User: The target is a Brassica replication protein A OB domain-containing protein, possibly just one domain of it: MNITNDTVFADSDLTDDSSFLSLASYNEILDGSVDTKCLIDIIGQAIDIGEVQIIQVHNEDRKRILFRLRDNSGNSLACCLWGRYAEKIEHHREKHVGEDIVCLLRLAKISEFGGEVQITNAFDASLLDLNPTMAEALDFKEKLKNMDLPLAGNEQNDPKKDLLKVADD

The starting nanobody is: QVQLVESGGGLVQSGDSLRLSCTASGRAISYYMPGWYRQAPGKRRELVADIMFDGMLAYADSVKGRFTISRDNTKDTVYLQMNSLKPEDTAVYYCNAFDMRTMQHYWGKGTQVTVSS

The predicted pose of the binder on its target:
């Protein structure tokens, strides 16, 4: 049972978002059980975080960051964040070097293409919270701490260093 | 495990066009986000263009309107059409295949493009 009661009697004045948080299952996303036309709330550890890239898409400048979100069972999903969301990840990583990053992304979009899925922000509607402190996030962090998962790879990702290492033919 | 082989580089004059090709083997190019990077002497390797997960095309600001990336998955080939070339486009051009599953980049050996004024 989440912090909220699923049978909460609907009243449009109930606005406590943490009371209505319903986190999507990575397994259900990966096996196609989730309706991709619906926005979702998702929590995960951000791993393998790339550099922010400034690119032209449809003749508009946009910032892009690519990474993976990983659940407590070792499942992961590709994630692409744009604009101010990409900036938030970059800023947090620069300020908190080497720290694990737990992402809560609310109102996220699932894109499916060629049998693969990717998580993105839904334009400017999504809410991104890094290392949040509500009960659901603390529970996630506790479960993550008690798991034997592979190293996250979030330590000191220097964009210059990454480019040099990848470019080393 | 993918292997990438670039071709189509050469010496051209300012204003000319070139078309680069990159053929993938070992694994189908459709498994990756394909792209083109370039590195001029004394500079960092920089993104020129790539094809995103959903087919969206992304370009560096310096090449917008002049370069076009495309692919033909039936031939496991990625192209870079380079029009209105400038001396500042002189660089080694590298084909890249990016694996979103592992966040690994795979590189070709590069092809030289030299644009004389």
């Amino acid at each position: 049972m989440n912090i909220t009661n699923d049978t909460v009697f609907a009243d449009s004045d109930l606005t406590d978002d943490s009371s209505f948080l319903s986190l999507a299952s990575y397994n259900e996303i990966l096996d196609g059980s989730v309706d991709t036309k619906c926005l979702i709330d998702i929590i995960g550890q951000a791993i393998d975080i790339g550099e922010v890239q400034i690119i032209q898409v449809h003749n508009e400048d946009r910032k892009r960051i690519l990474f993976r979100l990983r659940d407590n069972s070792g499942n992961s999903l590709a994630c692409c964040l744009w604009g101010r969301y990409a900036e938030k990840i970059e800023h947090h990583r620069e300020k908190h070097v080497g720290e694990d990053i737990v992402c809560l992304l609310r109102l996220a979009k699932i894109s499916e293409f060629g049998g693969e899925v990717q998580i993105t922000n839904a334009f400017d509607a999504s809410l991104l919270d890094l290392n949040p402190t509500m009960a659901e996030a603390l529970d996630f962090k506790e479960k993550l701490k008690n798991m034997d998962l592979p190293l996250a790879g979030n330590e000191q990702n220097d964009p210059k260093k990454d480019l040099l290492k990848v470019a080393d033919d | 495990q993918v292997q990438l082989v670039e071709s189509g580089g050469g010496l051209v004059q300012s204003g000319d066009s070139l078309r680069l090709s990159c053929t993938a083997s070992g694994r189908a190019i459709s498994y990756y986000m394909p792209g083109w990077y370039r590195q001029a002497p004394g500079k960092r390797r920089e993104l020129v263009a790539d094809i995103m997960f959903d087919g969206m095309l992304a370009y560096a600001d310096s090449v917008k309107g002049r370069f076009t990336i495309s692919r033909d998955n039936t031939k496991d080939t990625v192209y870079l059409q380079m029009n209105s070339l400038k001396p500042e486009d002189t660089a080694v051009y590298y084909c890249n295949a990016f694996d979103m599953r592992t966040m690994q980049h795979y590189w070709g050996k590069g092809t030289q493009v030299t644009v004389s004024s």

How does it sit on the target?

Reply: All structures and changes in binding here are computed, not measured. Numbering is sequential along each chain, not an antibody scheme.

In the binder's CDR2, Asp50 forms a salt bridge with target Arg64, and Met52 lies against that arginine and target Trp82. Binder Phe53 rests on target Phe113, Glu116, Val117 and Gln118. Binder Met56 and Ala58 touch target Val57 and Ile55 respectively, while binder Tyr59, Asp61 and Lys64 meet target Gln56.

In CDR3, Phe98, Met100 and Met103 gather around target Leu66, and binder Arg101 pairs with target Glu116.

User: What does M56D do?

Reply: Predicted binding is stronger, and this mutant becomes the current lead. Binder Met56 leans on target Val57, whereas Asp56 sits against the neighbouring loop residue, His58, and hydrogen-bonds to it. A short polar side chain plausibly suits that imidazole. Elsewhere, binder Met100 gains contact with target Gln118.

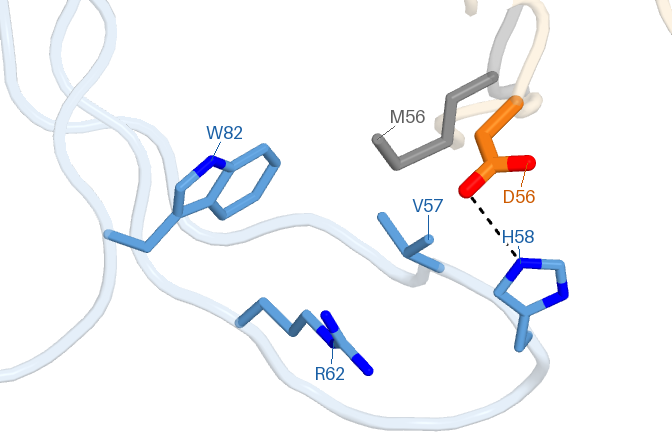
M56D is shown with the old side chain gray, the new one orange, and target Val57, His58, Arg62 and Trp82 blue. Each close-up shows one of several predicted models, with close polar atoms joined by dashes; a bond that most other predictions lack is treated as absent in the text.

User: What about D50Q, F53Y and D56Y together?

Reply: This mutant ranks far worse than the current lead. It has no reliable modelled placement, so only the old contacts offer clues. It removes the binder carboxylates that engage target Arg64 and His58, and adds a hydroxyl to the ring beside target Phe113. Any of these could contribute.

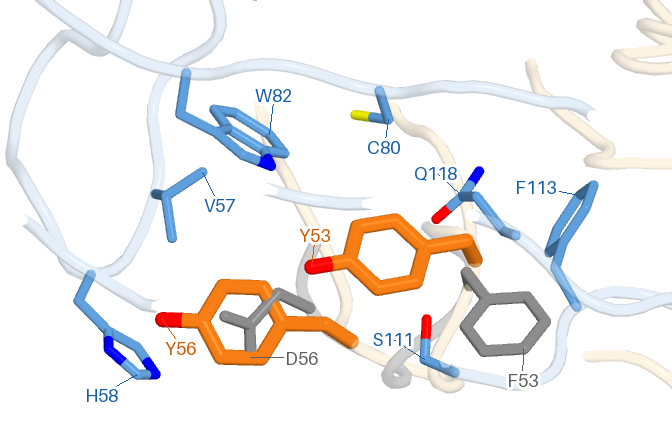
F53Y and D56Y appear with target residues including Val57, His58, Trp82 and Phe113.

User: How does Y59V fare?

Reply: It underperforms in silico and is not kept. Binder Tyr59 and Val59 both make a main-chain hydrogen bond with target Gln56, so the contacts do not explain the drop.

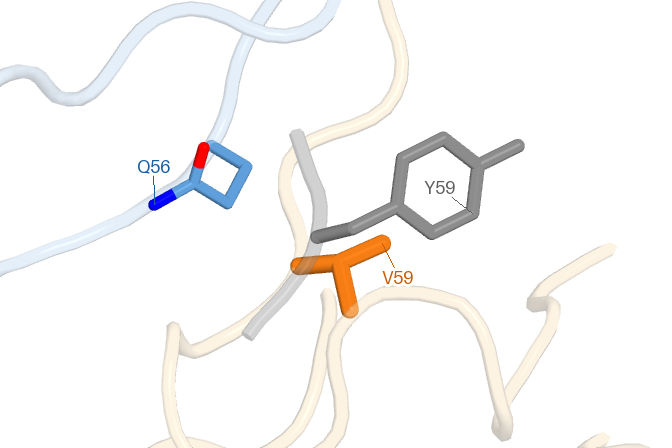
Y59V is shown beside target Gln56.

User: And M52L with F53I?

Reply: Predicted affinity is much lower, and the pose is uncertain. In the current lead, binder Met52 fits against target Val57, Arg64 and Trp82, while binder Phe53 covers the patch around target Phe113. Branched side chains may fit one of these surfaces poorly, but the two effects cannot be separated.

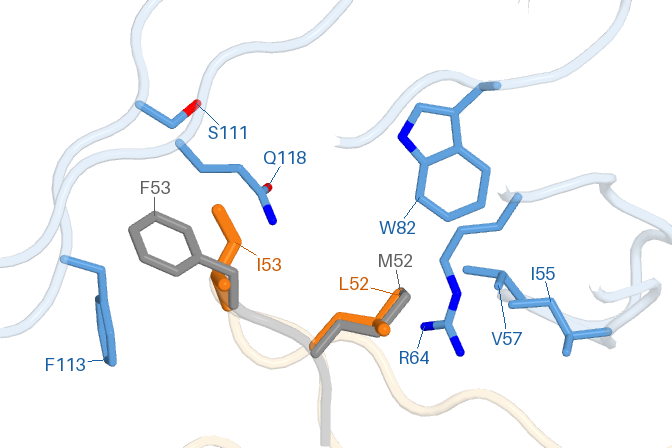
M52L and F53I are laid onto the current lead's pose, near target Val57, Arg64, Trp82 and Phe113.

User: What happens with F53P?

Reply: Predicted binding is sharply reduced, with no dependable pose. Binder Phe53 spans target Ser111 to Phe113 and Glu116 to Gln118. Proline offers much less reach and restricts the backbone, so it probably gives up that packing, distorts CDR2, or both.

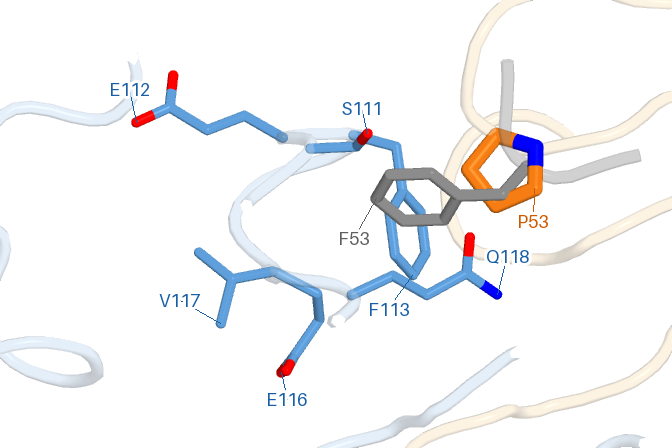
F53P appears with target Ser111 to Phe113 and Glu116 to Gln118.

User: What about F53I, D54N and M103W?

Reply: The mutant ranks better, and all three substitutions enter the current lead. The pose shifts. Binder Ile53 covers less than phenylalanine but keeps target Phe113, Glu116 and Gln118. Binder Asn54 reaches target Phe113, where Asp54 has no steady partner. Binder Trp103 retains methionine's contacts with target Asp48, Leu66, Phe67 and Arg68 and adds Ala78, although binder Met100 loses its backbone hydrogen bond to target Arg68.

The broad indole may cover this surface more fully, but no substitution can take sole credit. Isoleucine at 53 is at least tolerated in this combination.

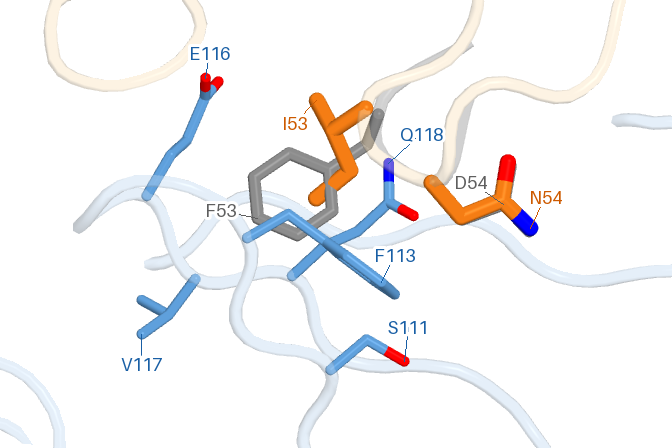
F53I and D54N are shown near target Phe113, Glu116 and Gln118, with the old binder laid onto the new pose.

User: How do R101V and T102P do?

Reply: Predicted binding is far weaker, and no convincing complex emerges. Binder Arg101 lies against target Glu116, while binder Thr102 has no consistent contact. Valine removes a long, positive side chain beside an acid, and proline may bend CDR3 just ahead of Trp103.

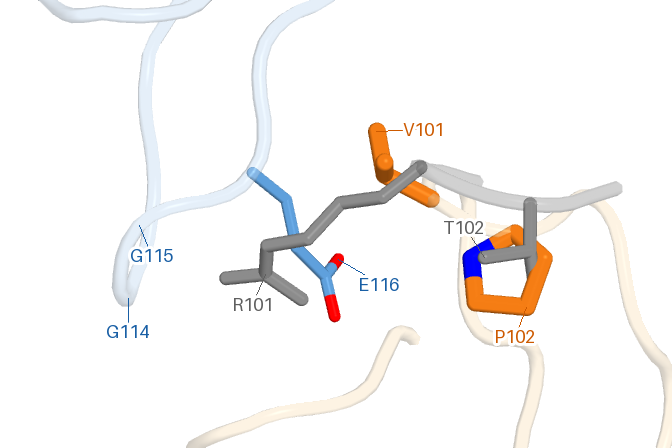
R101V and T102P appear beside target Gly114, Gly115 and Glu116.

User: And D50R, I53L and Y59M?

Reply: This combination underperforms badly in silico, with no trustworthy pose. Replacing binder Asp50 with arginine would turn attraction to target Arg64 into repulsion. That is a plausible cause, though the binder also changes shape at 53, beside target Phe113, and at 59, whose backbone meets target Gln56.

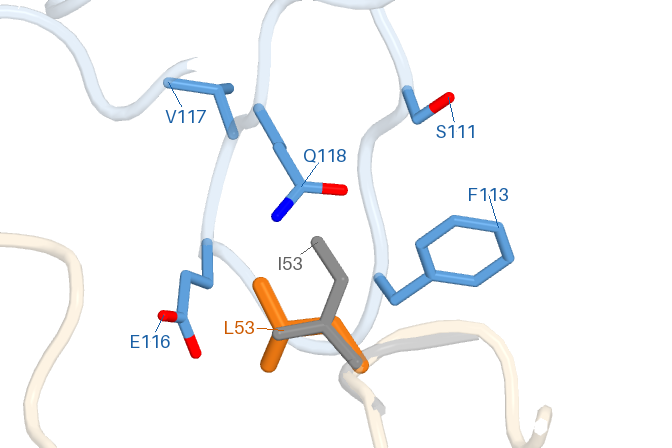
I53L is laid onto the current lead's pose, near target Phe113, Glu116 and Gln118.

User: What does D50V with I53Q give?

Reply: Much lower predicted affinity, and an unresolved placement. Binder Val50 cannot form the salt bridge to target Arg64, and binder Gln53 puts a polar amide where isoleucine meets the ring of target Phe113. Both may be costly.

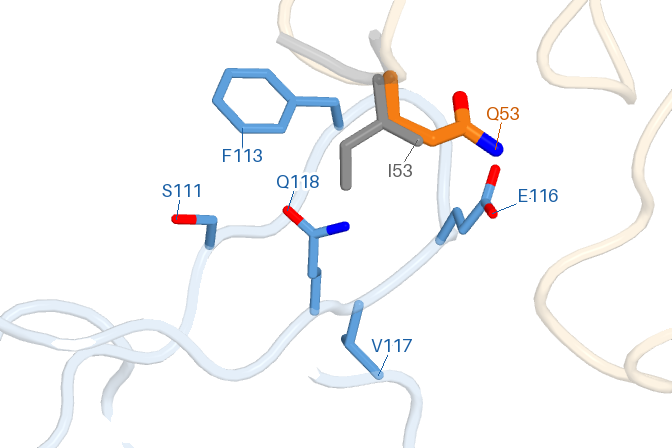
I53Q is overlaid on the current lead's pose, by target Ser111, Phe113 and Gln118.

User: What about Q104K?

Reply: Predicted binding is essentially unchanged, so the current lead keeps Gln104. The pose moves, but neither glutamine nor lysine holds a steady contact with the target, which may be why the added charge matters little.

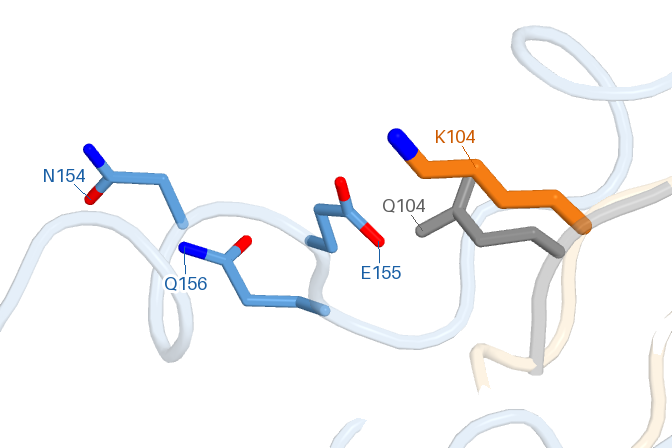
Q104K is shown with target Asn154, Glu155 and Gln156.

User: How does D56N with H105F fare?

Reply: It ranks far worse and cannot be placed with confidence. Binder Asp56 touches target Val57 and hydrogen-bonds to target His58, and neutral asparagine may be a poorer partner there. Binder His105 has no lasting target contact, but phenylalanine could alter how CDR3 folds.

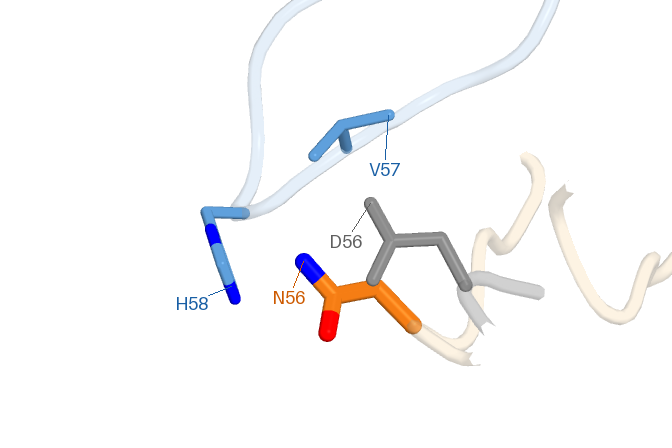
D56N appears beside target Val57 and His58.

User: And W103L?

Reply: Predicted binding is greatly reduced, leaving no reliable pose. Binder Trp103 stretches across target Asp48, Leu66, Phe67, Arg68 and Ala78. Leucine is also hydrophobic, so that property alone seems insufficient. Since the longer methionine supports a pose in earlier designs, reach and shape probably matter.

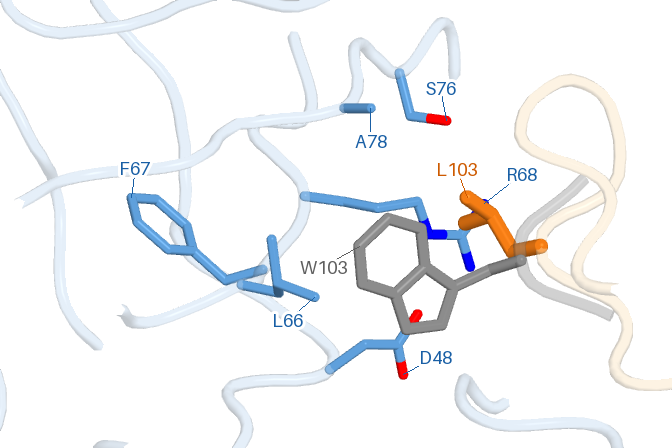
W103L is laid onto the current lead's pose, among target Asp48, Leu66, Phe67, Arg68 and Ala78.

User: What happens with I53L, D56Y and Y59W?

Reply: The mutant heavily underperforms the current lead in silico, and its pose is uncertain. Bulky tyrosine replaces the small binder acid at target His58, leucine changes the branching against target Phe113, and tryptophan enlarges the residue paired with target Gln56. Both mutants carrying Tyr56 so far fare poorly, but neither isolates it.

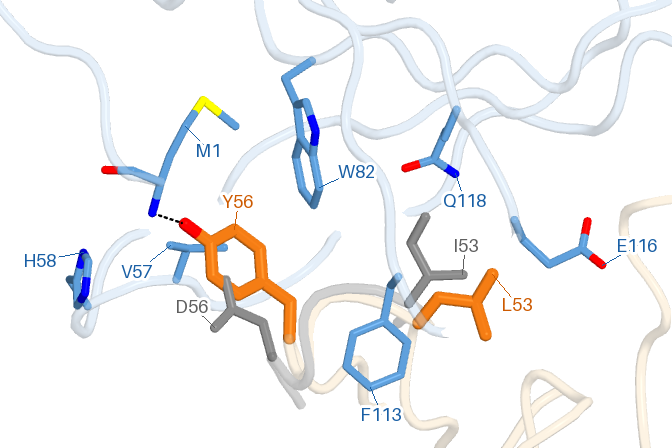
I53L and D56Y appear with target residues including Val57, His58, Phe113 and Gln118.

User: What about N54P, M100Y and Y106N?

Reply: Predicted affinity is far lower, with no settled placement. In the current lead, Asn54 touches target Phe113, binder Met100 touches target Ala78, and binder Tyr106 has no steady partner. Proline may strain CDR2, a ring at 100 may crowd the interface, and losing the ring at 106 may unsettle CDR3.

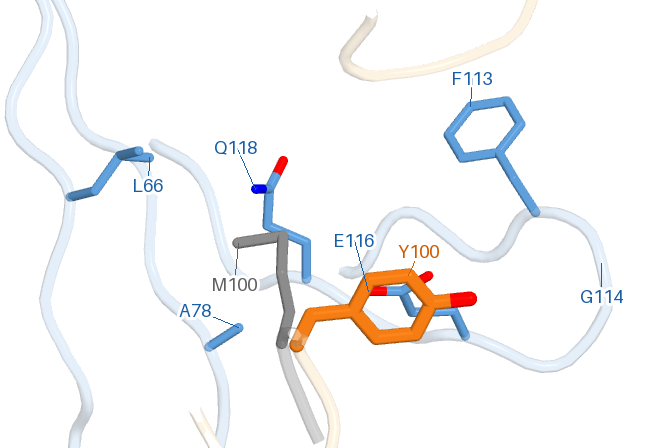
M100Y is overlaid on the current lead's pose, near target Leu66, Ala78, Phe113 and Gln118.

User: How do L57E and Y59V do?

Reply: Predicted binding is improved, and both substitutions join the current lead. Binder Glu57, like leucine, only grazes target Gln56 and Val57, and binder Val59 keeps the main-chain hydrogen bond to target Gln56. The new contacts are in the framework: binder Leu47 meets target Gln53, and binder Asp61 rests against target Ile54, with a hydrogen bond between their backbones.

Y59V alone ranks worse in an earlier design, so the gain may reflect Glu57, the pairing or the changed background.

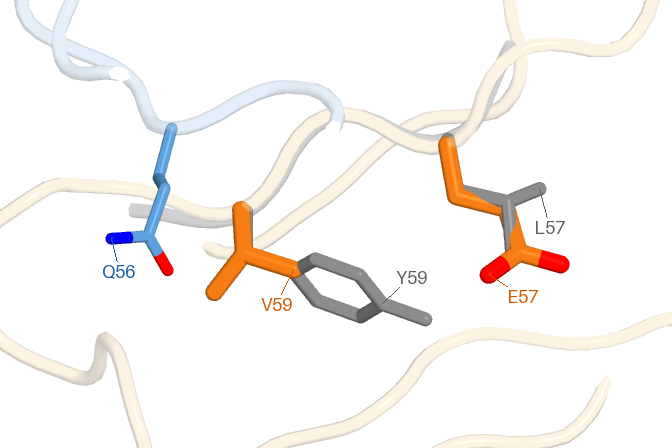
L57E and Y59V are shown beside target Gln56.

User: What does D50T do?

Reply: It makes predicted binding much weaker, with no credible pose. Threonine is small and polar but lacks the charge that pairs binder Asp50 with target Arg64. This lone substitution suggests the salt bridge is important, consistent with the mutants carrying glutamine, arginine or valine there.

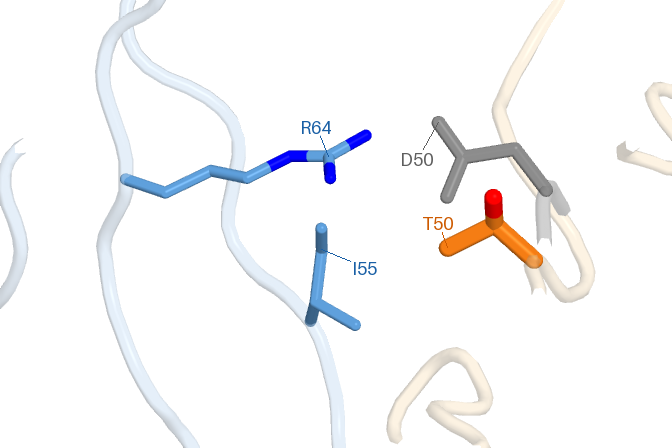
D50T appears with target Ile55 and Arg64.

User: And N54D, V59Y and W103M?

Reply: Restoring these starting residues ranks far worse than the current lead. Binder Asp54 loses hold of target Phe113, and binder Met103 no longer reaches target Ala78, while binder Tyr59 keeps the backbone bond. Also lost are binder Arg44's salt bridge to target Glu51, binder Leu47's contact with target Gln53, and binder Asp56's with target Val57. New backbone hydrogen bonds from binder Met100 and Arg101 to target Arg68 apparently do not compensate.

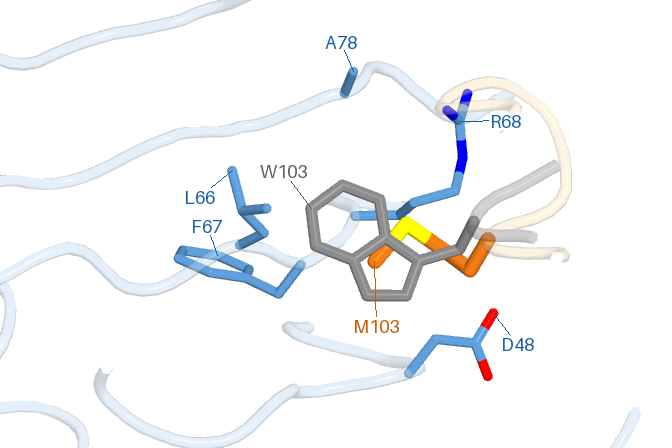
W103M is shown among target Asp48, Leu66, Phe67, Arg68 and Ala78.

User: What about M100N with W103K?

Reply: Predicted affinity is much lower, and the binder's position is unclear. Binder Met100 and Trp103 both lie against target Ala78, and polar replacements probably sacrifice that packing. Lysine could also bring a positive charge near target Arg68.

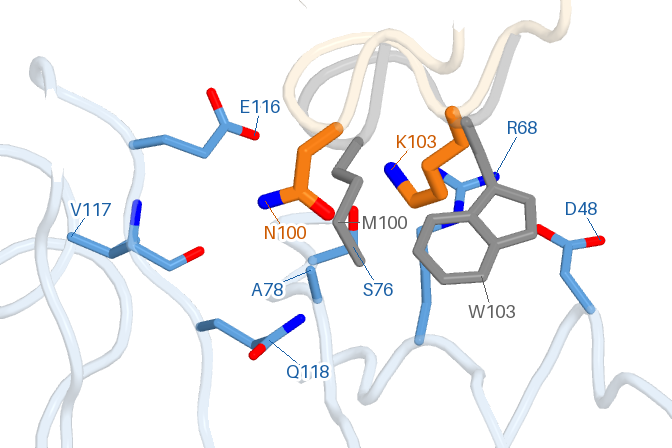
M100N and W103K are laid onto the current lead's pose, near target Asp48, Arg68 and Ala78.

User: Which design ranks best overall?

Reply: The one carrying F53I, D54N, M56D, L57E, Y59V and M103W. It far outperforms the start in silico and has a confidently predicted interface.

Its sequence is: QVQLVESGGGLVQSGDSLRLSCTASGRAISYYMPGWYRQAPGKRRELVADIMINGDEAVADSVKGRFTISRDNTKDTVYLQMNSLKPEDTAVYYCNAFDMRTWQHYWGKGTQVTVSS

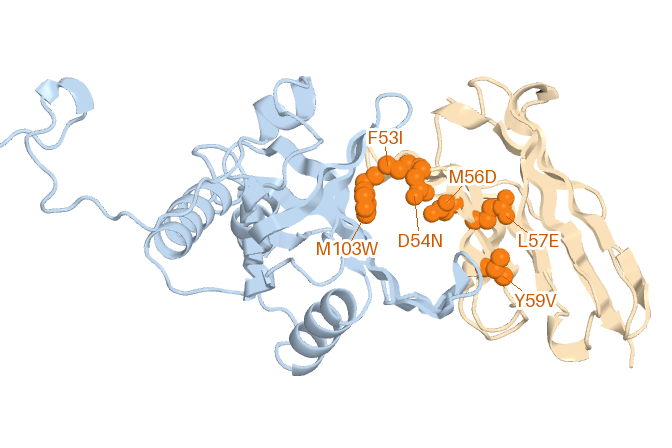
The whole final complex shows the target in pale blue and the binder in pale orange, with side chains that differ from the start as orange spheres.

User: What does this target want from a binder?

Reply: The predictions favor aspartate at binder position 50 for target Arg64, another at 56 for target His58, and a broad side chain, tryptophan, at 103 over target Leu66, Arg68 and Ala78. Binder position 53 suits a substantial hydrophobic residue, isoleucine or phenylalanine, against target Phe113.

With less direct support, they favor keeping binder Met52 on target Trp82, binder Asn54 on target Phe113, binder Met100 on target Ala78, and binder Arg101 paired with target Glu116. Binder positions 59 and 61 supply backbone bonds to the target strand bearing Gln56 and Ile54, while framework Arg44 and Lys64 form salt bridges with target Glu51 and Asp61.

The clearest things to avoid in the binder are losing the acid at 50, proline at 53 and leucine at 103. Tyrosine at 56, prolines at 54 or 102, and polar residues at 100 and 103 also rank poorly, though they appear only alongside other substitutions.